# Substitutions in a minibinder against a NUDIX hydrolase

The binder covered the exposed edge of a β-strand, a neighbouring strand and the surrounding loops on a NUDIX hydrolase from the FCB group. This surface offered free backbone groups, hydrophobic side chains and several charges. All structures were modelled, and every effect on binding described here came from computation rather than experiment.

Target sequence: MASDHNAHHPGGVRFCERCSAELVLKPVEGHSRSVCPACGFVVYLDPKVAAGVIVTLEDEVVLLKRGIEPGFGKWVFPGGYVDRGEQVEAAAAREAMEEVGLEVEIEDLLGVYSYPNVTAVLVVYTGAVVGGRLQGNFEALEVRTYPPVRIPWSELAFRSTVEALRAWVARYAENGR

Starting binder sequence: MSKSEKLAKEIAEEIVKILNKRLPNSVFNIKPGGLTEEQYIQHIASLVKAAEESGDKELEKLVAEAIIKKIKENQ

Modelled complex:
């Protein structure tokens, strides 16, 4: 077995989950996939699904500064991975409570953001704050609001953050008062 | 955790306390673990920037003094 990180097996899965045999790479329907030579099990890698929600307090958007990689020290709106068995909009609301302390009712689907070679698909909603108060968790260095005209565009963490906030400003934010 | 990593964490913790008392429109946090020294330093820089952006010169002074005090206590 090579000592390098397993660049040959997608997702780093090297052993069959069913029988523990070392996997081999084989073409499967036009893709190179990890296959168990003993039992025939084929490893299929699912994308990650994430959900986010853009909410406001007094017409200012709620953002948090990330305290984890990727994007350490950069701004995002609340969001995170959807748990197995969880509705996507429920995950968005749950993440808002966990990350910024706000109880949110989900309103509109704003957009779905996916890109080549990015493992996560991000589903973004708008929402209305119906309770709670602004707080942070351990993964947020700072939580605050920004008026739309002061959104820190150059300090946003991800392409999806930029694109979702641009769409939100275009569709929902009031013209600069 | 290295000595310099522990110092950076303690500095960040002290600044977070100061900012949360003085900047009511933001909530500042400190991760209890799992950051590298470089990430703690980046966090400190972000906290100092927040103090500077507040326009409160006394707050900037308090933050600077807290940093100096922690460095001296570590020597």
């Amino acid at each position: 077995m090579a000592s390098d990180h397993n660049a040959h097996h997608p997702g780093g899965v090297r052993f069959c989950e069913r029988c523990s045999a070392e996997l081999v790479l084989k073409p499967v329907e036009g893709h190179s996939r990890s296959v168990c030579p003993a039992c025939g099990f084929v490893v299929y890698l699912d994308p990650k699904v994430a959900a986010g929600v853009i909410v406001t307090l007094e017409d200012e958007v709620v953002l948090l500064k990330r305290g984890i990689e990727p994007g350490f020290g950069k701004w995002v709106f609340p969001g995170g991975y959807v748990d197995r068995g969880e509705q996507v909009e429920a995950a968005a609301a749950r993440e808002a409570m966990e990350e910024v302390g706000l109880e949110v009712e989900i309103e509109d689907l704003l957009g779905v953001y996916s890109y080549p070679n990015v493992t996560a698909v991000l589903v973004v909603y708008t929402g209305a704050v119906v309770g709670g108060r602004l707080q942070g968790n351990f993964e947020a260095l700072e939580v605050r609001t920004y008026p739309p005209v002061r959104i820190p565009w150059s300090e946003l963490a991800f392409r999806s953050t930029v694109e979702a906030l641009r769409a939100w400003v275009a569709r929902y934010a009031e013209n600069g008062r | 955790m290295s000595k310099s990593e522990k110092l950076a964490k303690e500095i960040a913790e002290e600044i977070v306390k100061i900012l949360n008392k003085r900047l009511p429109n933001s909530v500042f946090n400190i991760k209890p673990g799992g950051l590298t020294e470089e990430q703690y330093i980046q966090h400190i820089a972000s906290l100092v920037k927040a103090a500077e952006e507040s326009g409160d010169k006394e707050l900037e002074k308090l933050v600077a003094e807290a940093i100096i005090k922690k460095i001296k206590e570590n020597q």

In the starting model, a short strand and the following loop of the 75-residue binder ran along the target's strand edge, with binder V27 and N29 making backbone hydrogen bonds to target V143 and L141. The binder's second helix lay against target K65, E69, F72 and L141. Each mutant was made from the baseline, the best design at that point, and replaced it only if predicted to bind better.

## F28D

F28D put an aspartate in the binder's strand, where phenylalanine had rested against target E142. Compared with the baseline, the mutant showed a large loss of predicted affinity. It could not be placed reliably on the target, so its contacts were unknown. Losing the ring and bringing a negative charge near the glutamate may both have contributed.

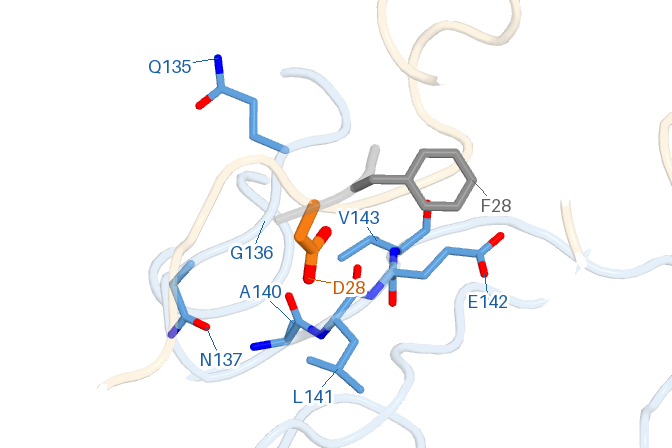
F28D laid onto the earlier design's pose near target L141, E142 and V143, with the old side chain in gray, the new one in orange and target residues in blue. Only one of the repeated predictions is pictured each time, with dashes for its possible hydrogen bonds; the text follows the consensus of the predictions, so the two can differ.

## A50S

A50S added a hydroxyl to an alanine in the binder's second helix that had made no steady contact with the target. The mutant's predicted affinity rose above the baseline. S50 formed a hydrogen bond to target E142, while binder L35 lost contact with target F72. A small donor beside the carboxylate plausibly explained the gain, and A50S became the baseline.

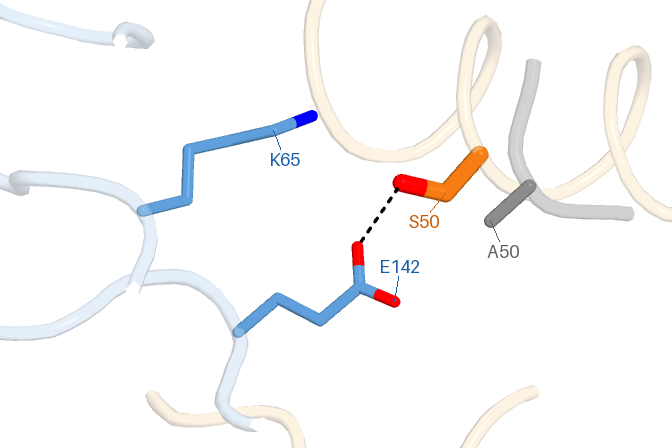
A50S with target K65 and E142.

## D56N

D56N removed the charge from a binder loop residue that had no persistent target contact. In this mutant, the modelled interaction was weakened. N56 also made no steady contact, and binder N29 no longer lay against target G136. The effect was presumably indirect, and the contacts did not establish its cause.

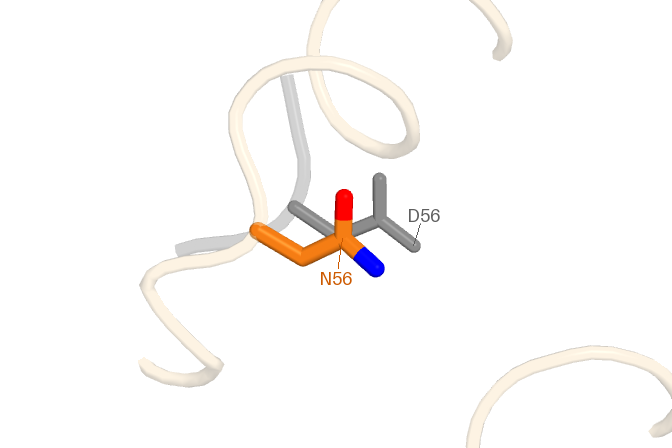
D56N, with no target residue close enough to be drawn.

## I30P

I30P introduced proline into the loop after the binder's strand, where isoleucine had only grazed target F138. Relative to the baseline, the mutant showed a large gain in predicted affinity. P30 made no steady contact itself, but its neighbours shifted: binder V27 settled against target V143, and binder N29 and P32 against target L141. Contacts with target Q135 and G136 were lost, as was a salt bridge from binder K49 to target E155.

Proline restricts the backbone, and may have held the loop in a shape suited to the strand edge. A50S+I30P became the baseline. In its model, L35 again touched target F72, and the S50 hydrogen bond was no longer a steady feature.

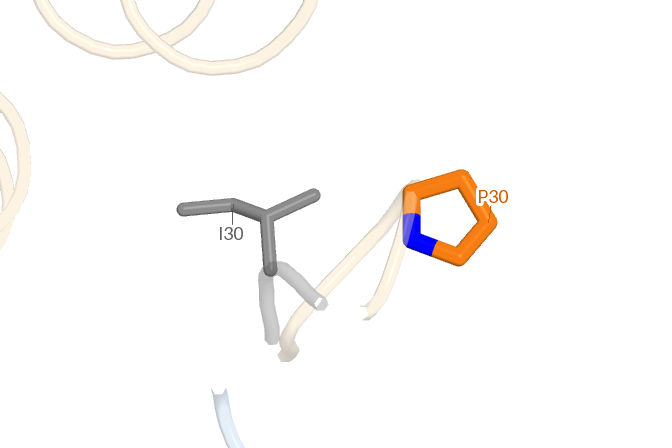
I30P, with the old binder laid onto the new pose and no target residue close enough to be drawn.

## H43G

H43G removed a side chain of the binder's second helix that had leaned on target L141. Predicted affinity sank far below the baseline, and no dependable binding arrangement emerged. Glycine probably left the leucine less covered and may also have loosened the helix.

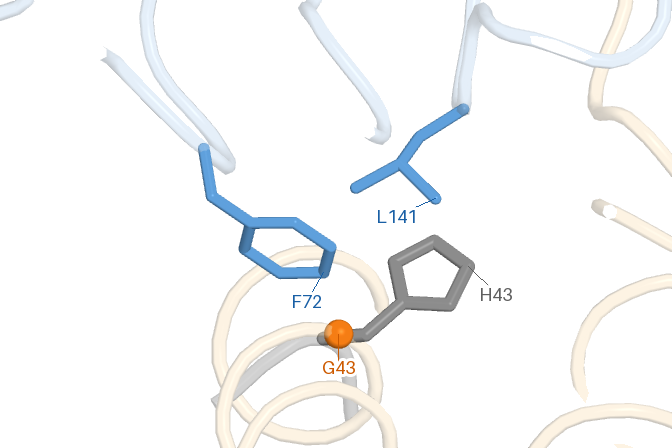
H43G with target F72 and L141.

## Q39N

Q39N shortened a glutamine in the same helix that had hydrogen-bonded to target E69 and rested on target F72. The computed interaction was greatly weakened. N39 kept the F72 contact but lost the hydrogen bond, suggesting that an amide one methylene shorter could not reach the glutamate.

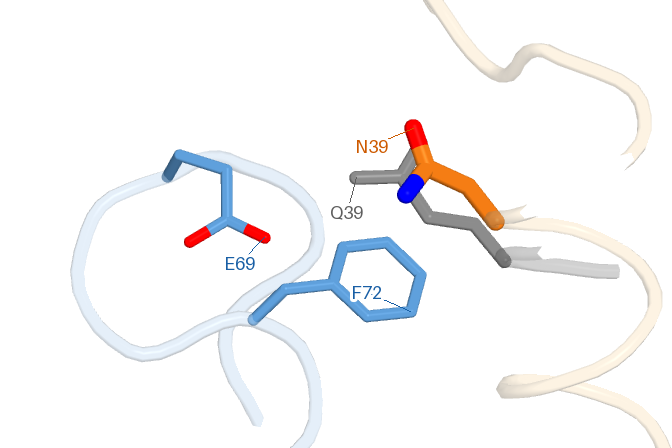
Q39N with target E69 and F72.

## P32Q

P32Q replaced a binder loop proline that had sat against target L141. The mutant showed a large drop in predicted affinity from the baseline. Q32 still touched L141 and added a hydrogen bond to the backbone of target F138. The contacts therefore did not explain the decline, which may have reflected the loss of proline's backbone restraint.

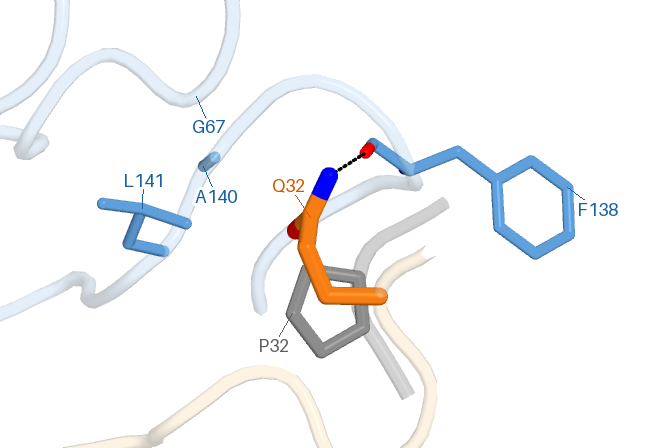
P32Q with target G67, F138, A140 and L141.

## Q39W

Q39W placed a bulky indole where the binder's glutamine had engaged target E69 and F72. Expected affinity fell well below the baseline. W39 lay against target F72 and L141 and hydrogen-bonded to the backbone of target G67, but the E69 bond was gone. Binder P32 and L35 lost their contacts with L141 and F72, while binder K49 regained its salt bridge and S50 bonded to target K65 and E142. These additions apparently could not offset the missing bond and the disturbed loop.

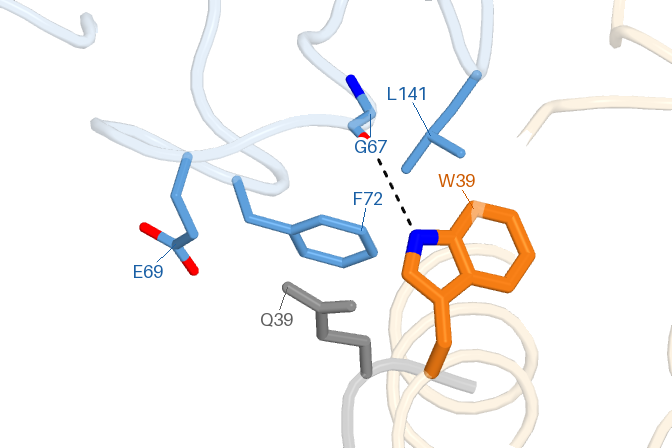
Q39W with target G67, E69, F72 and L141.

## V27N

V27N made a binder strand residue polar, where valine had met target V143 through both packing and backbone hydrogen bonding. The predicted interaction was weakened. N27 retained both contacts and added a hydrogen bond to the backbone of target L134. An amide probably suited the hydrophobic V143 less well, and asparagine also favors strands less than valine does.

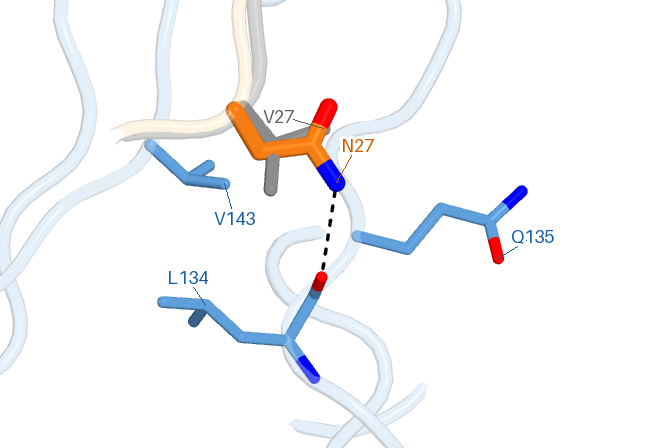
V27N with target L134, Q135 and V143.

## F28Y

F28Y added a hydroxyl to the binder ring that had lain against target E142. Compared with the baseline, the mutant lost predicted affinity. Y28 kept that contact and formed a hydrogen bond to E142, so no missing interaction accounted for the result. The cost of stripping water from polar groups may have outweighed the bond. Both substitutions here added polarity, and the one that kept the ring fared less poorly.

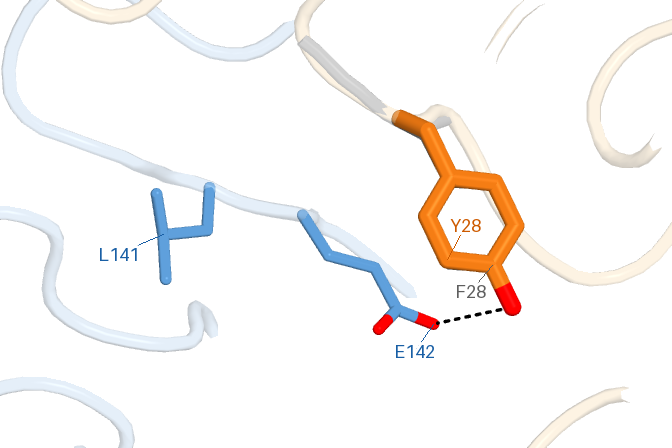
F28Y with target L141 and E142.

## P32K

P32K exchanged the binder proline resting on target L141 for a flexible, positively charged residue. Modelled affinity dropped far below the baseline. K32 made no steady contact, and binder K31 instead touched L141 and bonded to the backbone of target F138. The K49 salt bridge returned, but binder V27 lost its packing against target V143. The loop had seemingly rearranged, disturbing the adjacent strand.

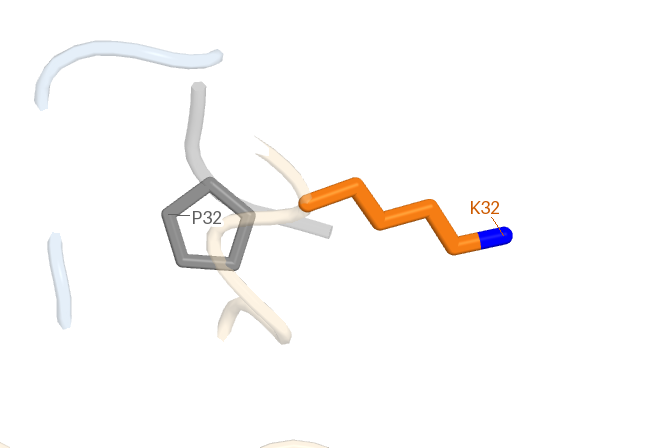
P32K, with the old binder laid onto the new pose and no target residue close enough to be drawn.

## Q39E

Q39E substituted a carboxylate for the binder amide that had bonded to target E69 beside target F72. In this mutant, the predicted interaction was weakened. Binder E39 still lay on F72, but could not donate the hydrogen bond and brought a like charge close to E69. Keeping glutamine's shape may have made the loss smaller than with asparagine or tryptophan.

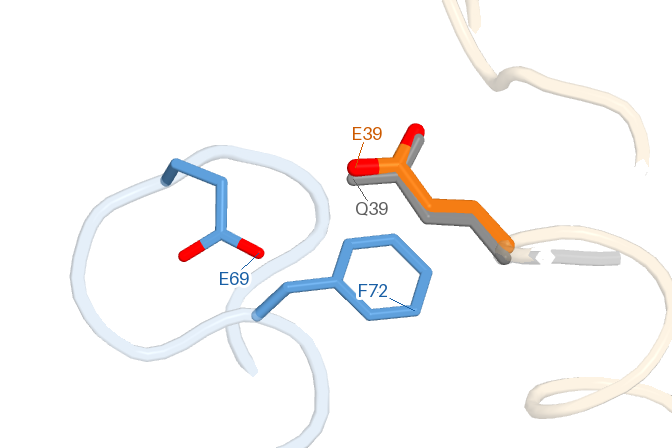
Q39E with target E69 and F72.

## P32E

P32E put a negative charge in place of the binder proline next to target L141. The mutant showed a large loss of computed affinity relative to the baseline. E32 had no lasting contact, binder K31 bonded to the backbone of target F138, and the K49 salt bridge reappeared. Binder V27 shifted its packing from target V143 to Q135. Since neutral, positive and negative replacements all fared poorly, losing proline probably mattered more than charge.

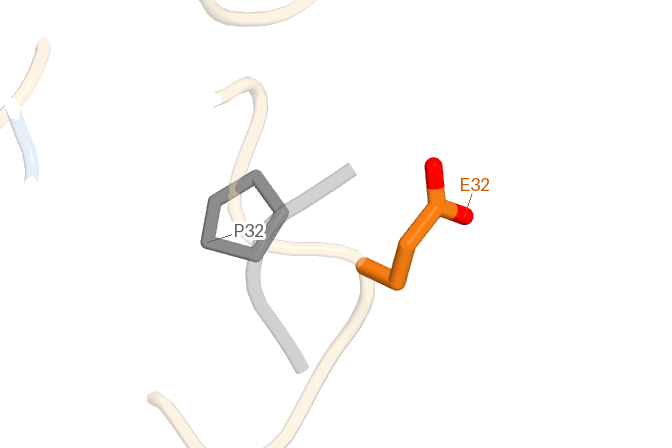
P32E, with the old binder laid onto the new pose and no target residue close enough to be drawn.

## Q39F

Q39F introduced a nonpolar ring where the binder's glutamine had contacted target E69 and F72. Predicted affinity sank far below the baseline. F39 touched target F72 and L141, and binder K49 and S50 gained the same polar contacts as in Q39W, while binder L35 lost F72. Every replacement at this position had lost the E69 hydrogen bond, making that the likeliest shared cause.

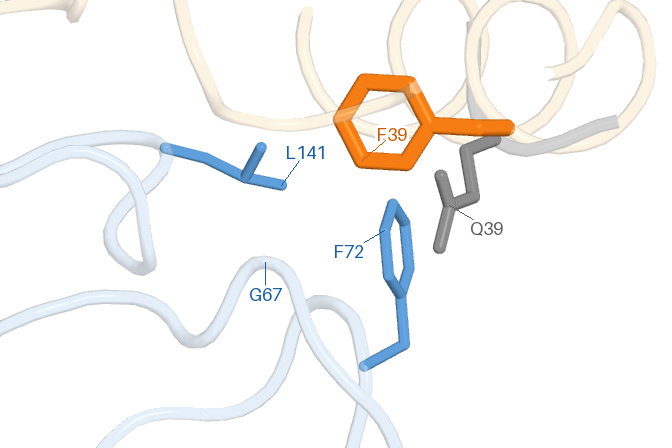
Q39F, with the old binder laid onto the new pose, near target G67, F72 and L141.

## Q42Y

Q42Y placed an aromatic ring on the binder's second helix, where glutamine had touched target F72. The modelled interaction was preserved at about its previous strength. Y42 kept the F72 contact and also reached target G73, which apparently added little. The substitution was not carried forward.

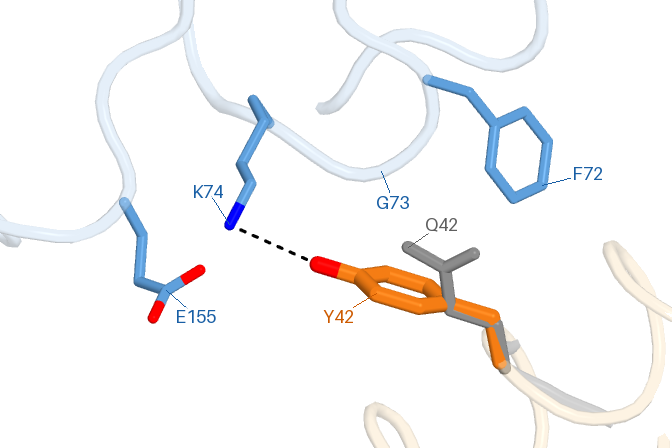
Q42Y with target F72, G73, K74 and E155.

## The resulting design

The best design was A50S+I30P, which had a confidently modelled interface and was predicted to bind much more strongly than the starting binder.

Final binder sequence: MSKSEKLAKEIAEEIVKILNKRLPNSVFNPKPGGLTEEQYIQHIASLVKSAEESGDKELEKLVAEAIIKKIKENQ

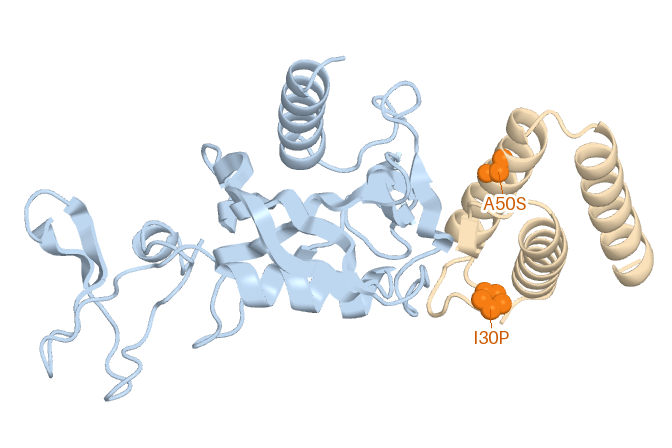
The final complex, with the target in pale blue, the binder in pale orange and the substituted side chains S50 and P30 as orange spheres.

## What the target wanted from a binder

Along target L141 to V143, the predictions favored backbone pairing through binder V27 and N29, with hydrophobic valine at 27 and phenylalanine at 28. They favored prolines at binder positions 30 and 32, probably to shape the loop, and histidine over glycine at 43 to cover target L141.

At binder position 39, the preference was for glutamine, a neutral donor long enough to reach target E69 while lying on F72. Binder L35 and position 42 also covered F72, the latter accepting glutamine or tyrosine. Binder S26 and S46 supplied hydrogen bonds to target E142 and K65, although neither was varied. Serine was preferred to alanine at 50, even though its bond did not persist, and aspartate to asparagine at 56, away from the interface.

The predictions argued against acidic side chains near target E69 or E142, large rings or a shortened amide at binder position 39, and flexible replacements for P32. Extra hydrogen bonds were a poor reason to give up hydrophobic character in the strand or rigidity in the loop.